A surface that mixes charged and nonpolar groups poses a double problem for a binder. Covering nonpolar side chains is favorable, but every charge or backbone group stripped of water along the way needs a new partner. The site considered here, a stretch of strands and loops on the bacterial putative septation protein SpoVG, offered such a mixture to a 69-residue helical minibinder. All the structures and outcomes that follow came from computation, and none was measured in the laboratory.

The target sequence was: MEITDIQFRHLNEEGRLRALVSVTFDRTFAVHDIKVIDGPERLFLAMPSRRMPDGRYRDIVHPVGSEMREKLEQAVLKEYRQTVESRNG

The binder's starting sequence was: GYSEEEIISAQKTVLAQVSKDEFPEYPFNESEYDGKSAEEIVRKGKEDGIIPDPDEFAEIVLEELRRRQ

In silico complex, binder last:
């Protein structure tokens, strides 16, 4: 499964939520509203979630397995940093 | 009704719960919300990505306040 497009929306430097991200896989399947979050030690991704009837929030999309999780995170964060650097520089 | 202090206390509880669900690797730091009005807490929660929908958040805060009775 290959990441074929990454688009950022709502680039924001004021809070922990730095961007909303849309990612397209294999040119055929898109996931929207992945979040780039400024964590205490590093940026990380949060998946789209929904409030369930029990009142708890659960991810509605997530990578299965650590290889896909790391692949997704590395690709999105690399592109995010490049995007921010080009706007500031 | 509820006092602003009761609302703020419930808001912080709900924020901690949502943050734990959504960002389990990032500890919720309540002190970042100290000294803020109920409205300011909503605004910061949105900026921190904890509150995607302010109307839904208000409903959850009311649920928490009712549970405390």

The first variant put glutamate in place of Asp21 and tyrosine in place of Glu22, both in the binder's first helix, along with lysine in place of Glu47 in the second. It was predicted to bind more weakly than the starting design. Neither design could be placed on the target with confidence, so there were no trustworthy contacts to compare, and this result could not divide the blame among the substitutions.

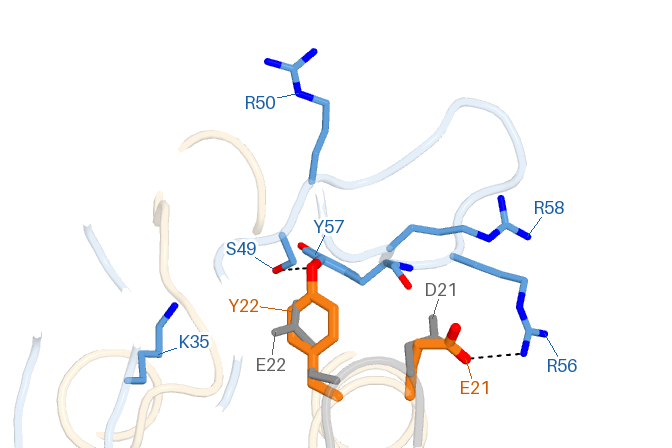
Tyrosine in place of Glu22 and glutamate in place of Asp21, with old side chains in gray, new ones in orange, and target residues including Lys35, Ser49, Arg56 and Tyr57 in blue. Only one of the repeated predictions is pictured each time, with dashes for its possible hydrogen bonds; a bond that most other predictions lack is treated as absent in the text.

Tyrosine in place of Ile60, in the third helix, also lowered the predicted affinity relative to the start. A branched hydrocarbon gave way to a larger aromatic ring bearing a hydroxyl group. With the binder's position still uncertain, the model could not say whether size or polarity mattered.

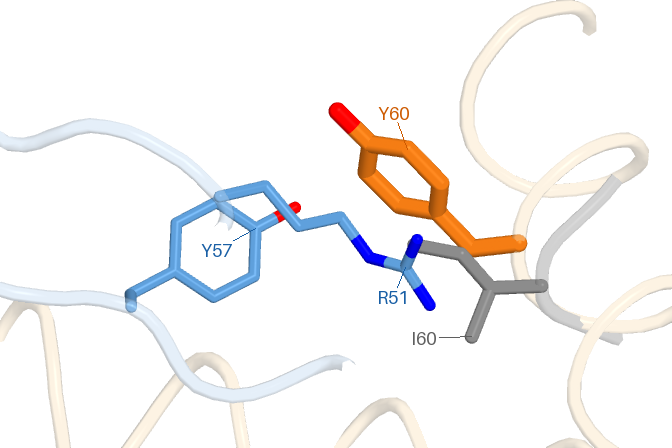
Tyrosine in place of Ile60, shown with the target's Arg51 and Tyr57.

With glutamate in place of Asp21 as its only substitution, the binder was again expected to bind more weakly. Glutamate keeps the negative charge but carries it one methylene group farther from the backbone. This suggested that reach or flexibility mattered here, although no reliable contacts were available to support the idea.

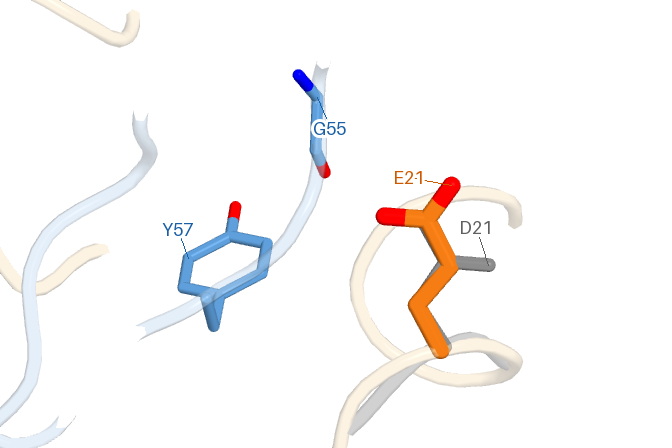
Glutamate in place of Asp21, with the old binder laid onto the new pose and the target's Gly55 and Tyr57 drawn.

Lysine in place of Glu63, in the third helix, weakened predicted binding. Reversing a charge can turn attraction to a basic surface into repulsion, but that remained a conjecture for a variant with no settled position on the target.

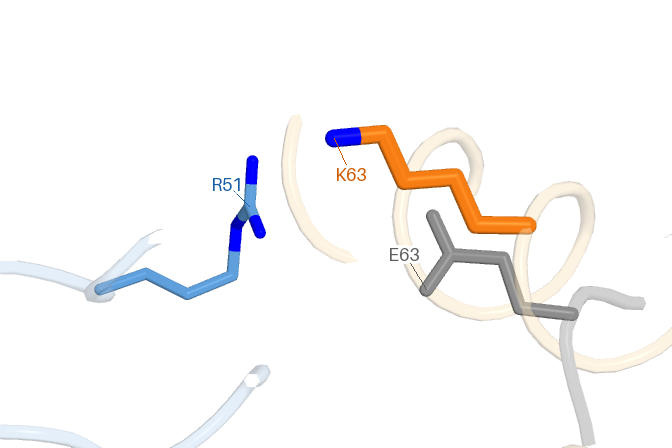
Lysine in place of Glu63, shown with the target's Arg51.

Next came tyrosine in place of Ile50, in the loop between the second and third helices, and the computed affinity fell below that of the start. A bulky ring could have altered either the loop's own packing or its fit to the target. The modelled complex was too uncertain to distinguish these possibilities.

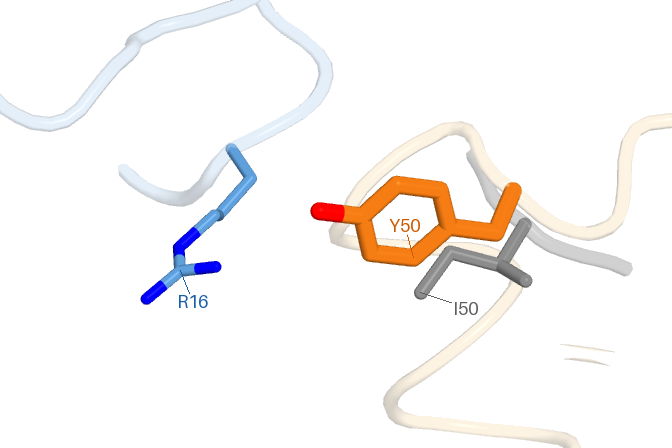
Tyrosine in place of Ile50, shown with the target's Arg16.

Another variant combined lysine in place of Glu47, tyrosine in place of the loop residue Gly49, and tyrosine in place of Glu56 in the third helix. Together they were predicted to loosen binding. The binder lost acidic groups and a flexible glycine while gaining large rings, and without a dependable pose no single cause could be picked out.

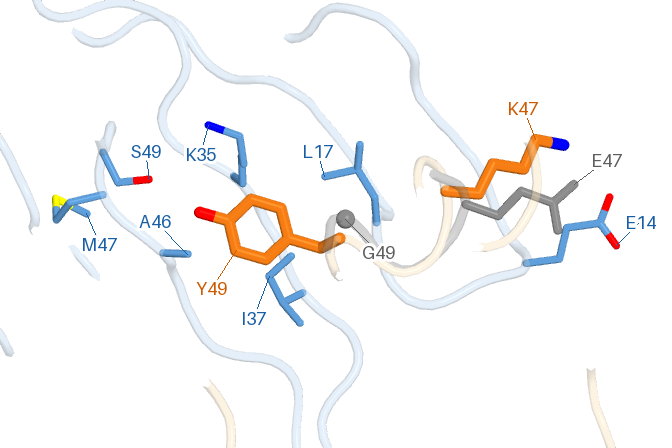
Tyrosine in place of Gly49 and lysine in place of Glu47, with target residues including Glu14, Leu17, Lys35 and Ile37.

Glutamate in place of Asp21 was then joined by two substitutions in the second helix, leucine in place of Ala38 and glutamate in place of Asp48. This variant, too, was predicted to bind more weakly than the start, and its placement stayed doubtful. Because the change at position 21 had been unfavorable alone, the result said little about the other two.

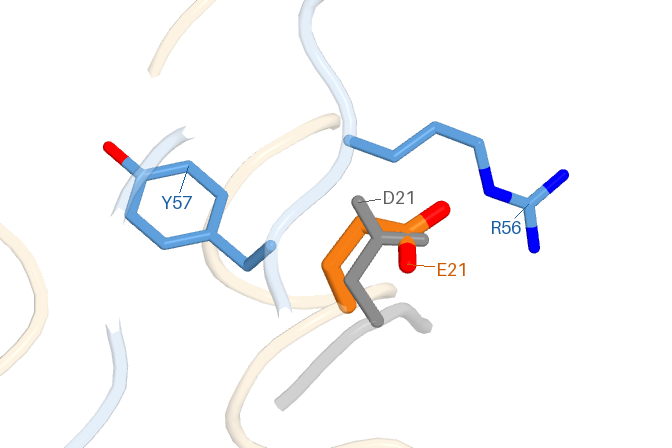
Glutamate in place of Asp21, shown with the target's Arg56 and Tyr57.

Tried by itself, lysine in place of Glu47 gave weaker modelled binding. This separated it from the substitutions that had accompanied it earlier and showed that exchanging a negative charge for a positive one did not help here. No credible contacts emerged to explain why.

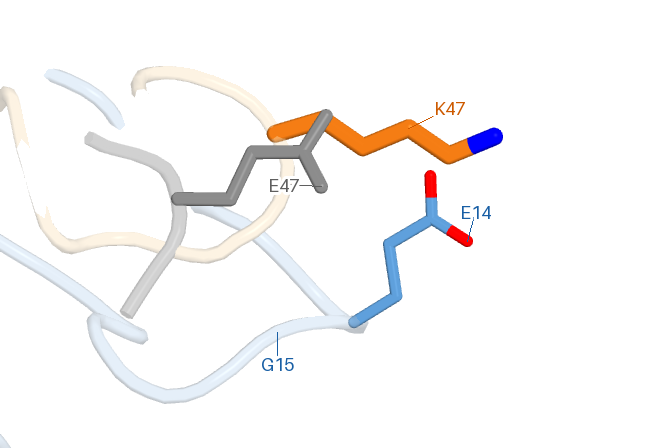
Lysine in place of Glu47, shown with the target's Glu14 and Gly15.

Isoleucine in place of Tyr26, in the loop after the first helix, reduced the expected affinity. The substitution removed both a flat aromatic face and a hydrogen-bonding hydroxyl, and the unresolved pose left it open whether either loss was responsible.

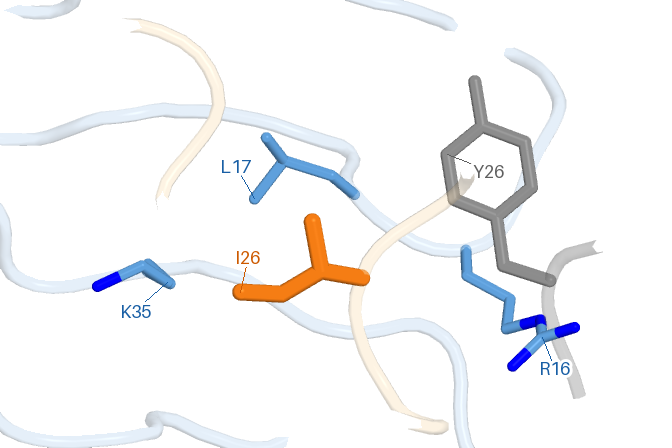
Isoleucine in place of Tyr26, with the old binder laid onto the new pose and the target's Arg16, Leu17 and Lys35 drawn.

A variant with alanine in place of Gln11, in the first helix, was predicted to bind less tightly than the start. Alanine generally suits a helix, but helix preference alone does not make an interface. The uncertain complex offered no explanation for the decline.

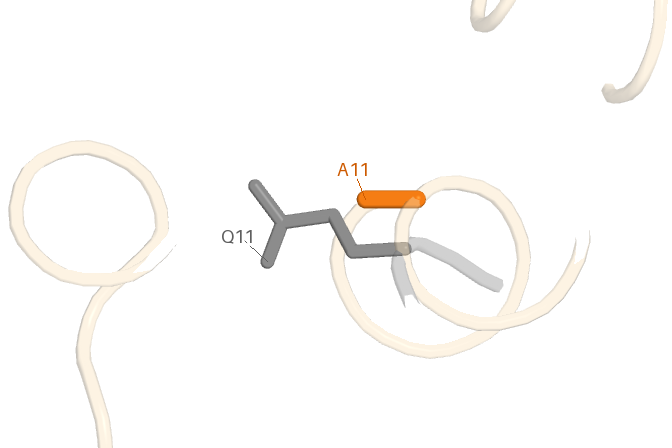
Alanine in place of Gln11, with no target residue close enough to be drawn.

Phenylalanine in place of Tyr26 likewise came out weaker in predicted binding. This was a gentler change than isoleucine, since it kept the ring and removed only the hydroxyl. The binder still lacked a well-defined position, so the loss could not be traced to a particular hydrogen bond.

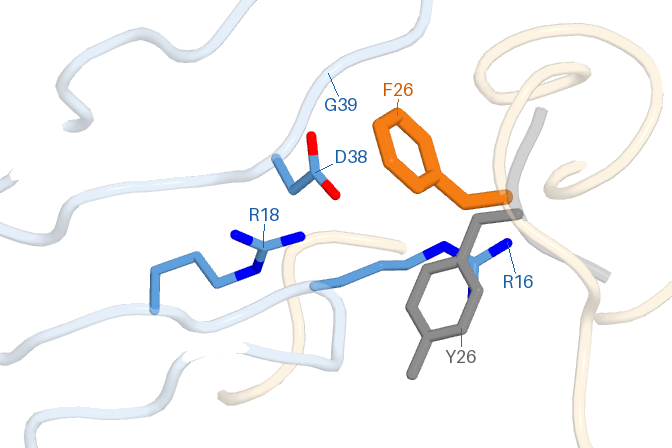
Phenylalanine in place of Tyr26, with the old binder laid onto the new pose and the target's Arg16, Arg18, Asp38 and Gly39 drawn.

Tryptophan in place of Ile60 lowered the computed affinity, leaving the start as the best design so far. Both aromatic replacements at this position had now fared worse than isoleucine. A preference for a smaller aliphatic side chain was a reasonable inference, though neither gave a pose firm enough to confirm it.

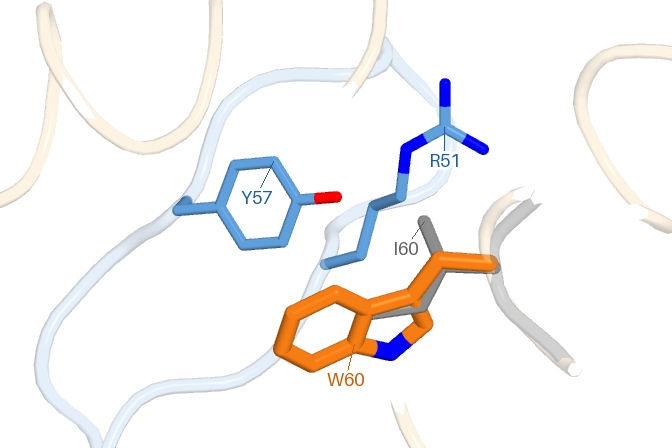
Tryptophan in place of Ile60, with the old binder laid onto the new pose and the target's Arg51 and Tyr57 drawn.

With leucine in place of Glu47, the binder was predicted to bind more tightly, and this variant became the best design so far. Where the start had no reliable placement, the new design took up a confident one. Leu47 rested against the target's Glu14, and its backbone formed hydrogen bonds with the backbone of the target's Arg16 and Leu17.

Relief of repulsion from Glu14 was a tempting explanation, but lysine would also have relieved it and had fared worse than glutamate. More plausibly, an uncharged side chain could lie against the hydrocarbon part of Glu14 at little cost in lost hydration, letting the two main chains meet. A side chain can thus favor hydrogen bonds in which it takes no part.

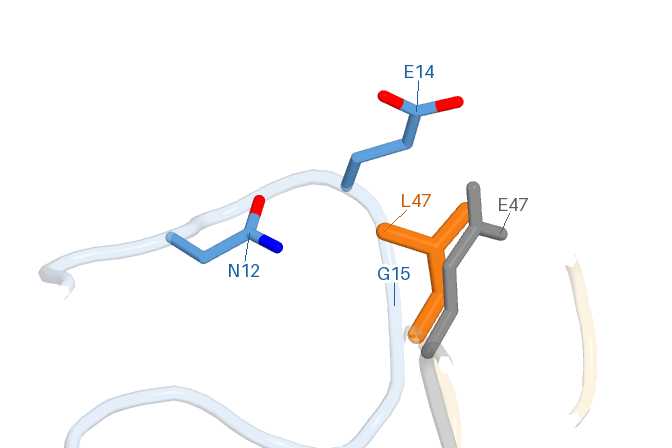
Leucine in place of Glu47, shown with the target's Asn12, Glu14 and Gly15.

Arginine in place of the new Leu47 made predicted binding far weaker. The packing against the target's Glu14 and the backbone pairing gave way to a complex that could no longer be modelled confidently. Arginine might in principle have formed a salt bridge with Glu14, yet glutamate, lysine and arginine had all done worse than leucine. Nonpolar packing appeared to count for more here than complementary charge, and Leu47 was kept.

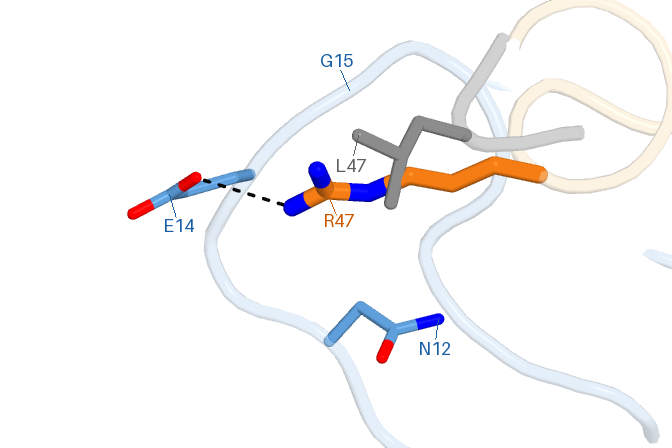
Arginine in place of Leu47, shown with the target's Asn12, Glu14 and Gly15.

Lysine in place of Glu22, made in the first helix of the Leu47 design, tightened predicted binding and was carried forward. The glutamate had hydrogen-bonded to the target's Ser49 and lain against its Tyr57, but it had also sat close to the target's negatively charged Asp59. Lysine kept the contact with Tyr57 while losing both the hydrogen bond and the like-charge encounter with Asp59. Removing that repulsion probably outweighed the lost bond, since the lysine made no new salt bridge to account for the gain.

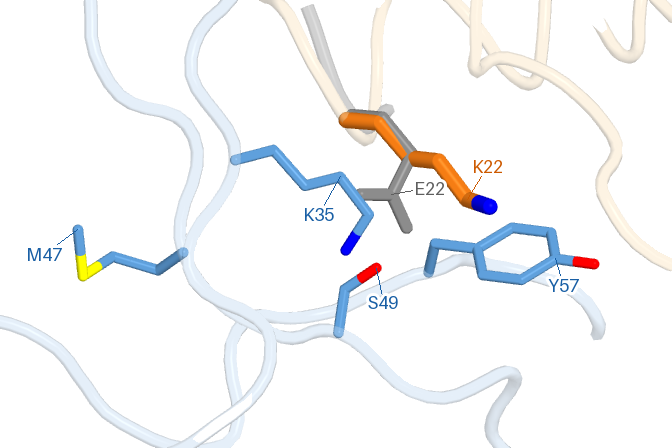
Lysine in place of Glu22, shown with the target's Lys35, Met47, Ser49 and Tyr57.

The design carrying Leu47 and Lys22 then received isoleucine in place of Val18 in the first helix, phenylalanine in place of Tyr26, and aspartate in place of Pro52 in the loop before the third helix. It was predicted to bind far more tightly, and all three substitutions were kept. Ile18 leaned on the target's Tyr57, as valine had. Phe26 gave up tyrosine's hydrogen bond to the target's Arg16, but it still packed against Arg16, Gly39, Pro40 and Phe44 and now reached Ile37 as well. Asp52 formed a salt bridge with the target's Lys35, where proline had made no lasting contact.

Elsewhere, the backbone of the binder's Gly49 gained a hydrogen bond to Lys35, while the binder's Lys22 came near that same positive charge, a possible cost. Better partners for Lys35 and broader nonpolar packing could both have contributed, but no substitution could be credited separately. Phenylalanine alone had been unfavorable in the starting design, so it either depended on its new surroundings or was carried along by the other changes.

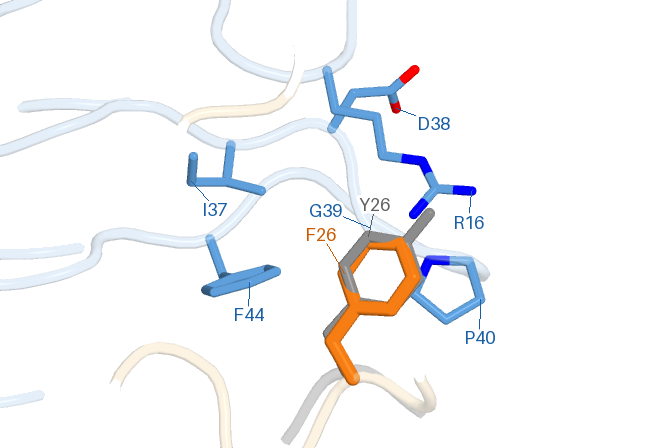
Phenylalanine in place of Tyr26, with target residues including Arg16, Ile37, Gly39, Pro40 and Phe44.

This last variant was the best overall, with a confidently modelled interface and far tighter predicted binding than the start. It carried Ile18, Lys22, Phe26, Leu47 and Asp52 as its substitutions.

Its sequence was: GYSEEEIISAQKTVLAQISKDKFPEFPFNESEYDGKSAEEIVRKGKLDGIIDDPDEFAEIVLEELRRRQ

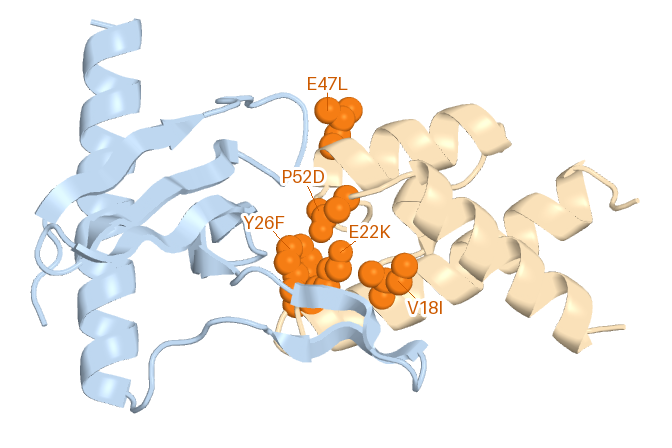
The whole final complex, with the target in pale blue, the binder in pale orange, and side chains that differ from the start as orange spheres.

Taken together, the predictions favored a binder with nonpolar contacts flanked by well-matched charges. The clearest preference was for leucine at binder position 47, lying against the target's Glu14 while its backbone paired with Arg16 and Leu17. The binder's aromatic Phe23 and Phe26 covered the patch around the target's Ile37 and Phe44, and its Ile18, Lys22 and Ile60 gathered their aliphatic portions around the target's Tyr57. Acidic binder residues met the target's basic ones, with Asp21 pairing with Arg56, Glu32 with Arg16, Asp52 with Lys35 and Glu63 with Arg51, while the binder's Arg43 paired with Glu14. Several of these positions were never varied alone, so their importance rested on the modelled contacts.

The predictions disfavored charged side chains at binder position 47 and an acid at position 22, near the target's Asp59. On the less certain evidence of poorly placed variants, they also argued against large rings at positions 50 and 60, a longer acid at 21, lysine at 63, isoleucine at 26 and alanine at 11.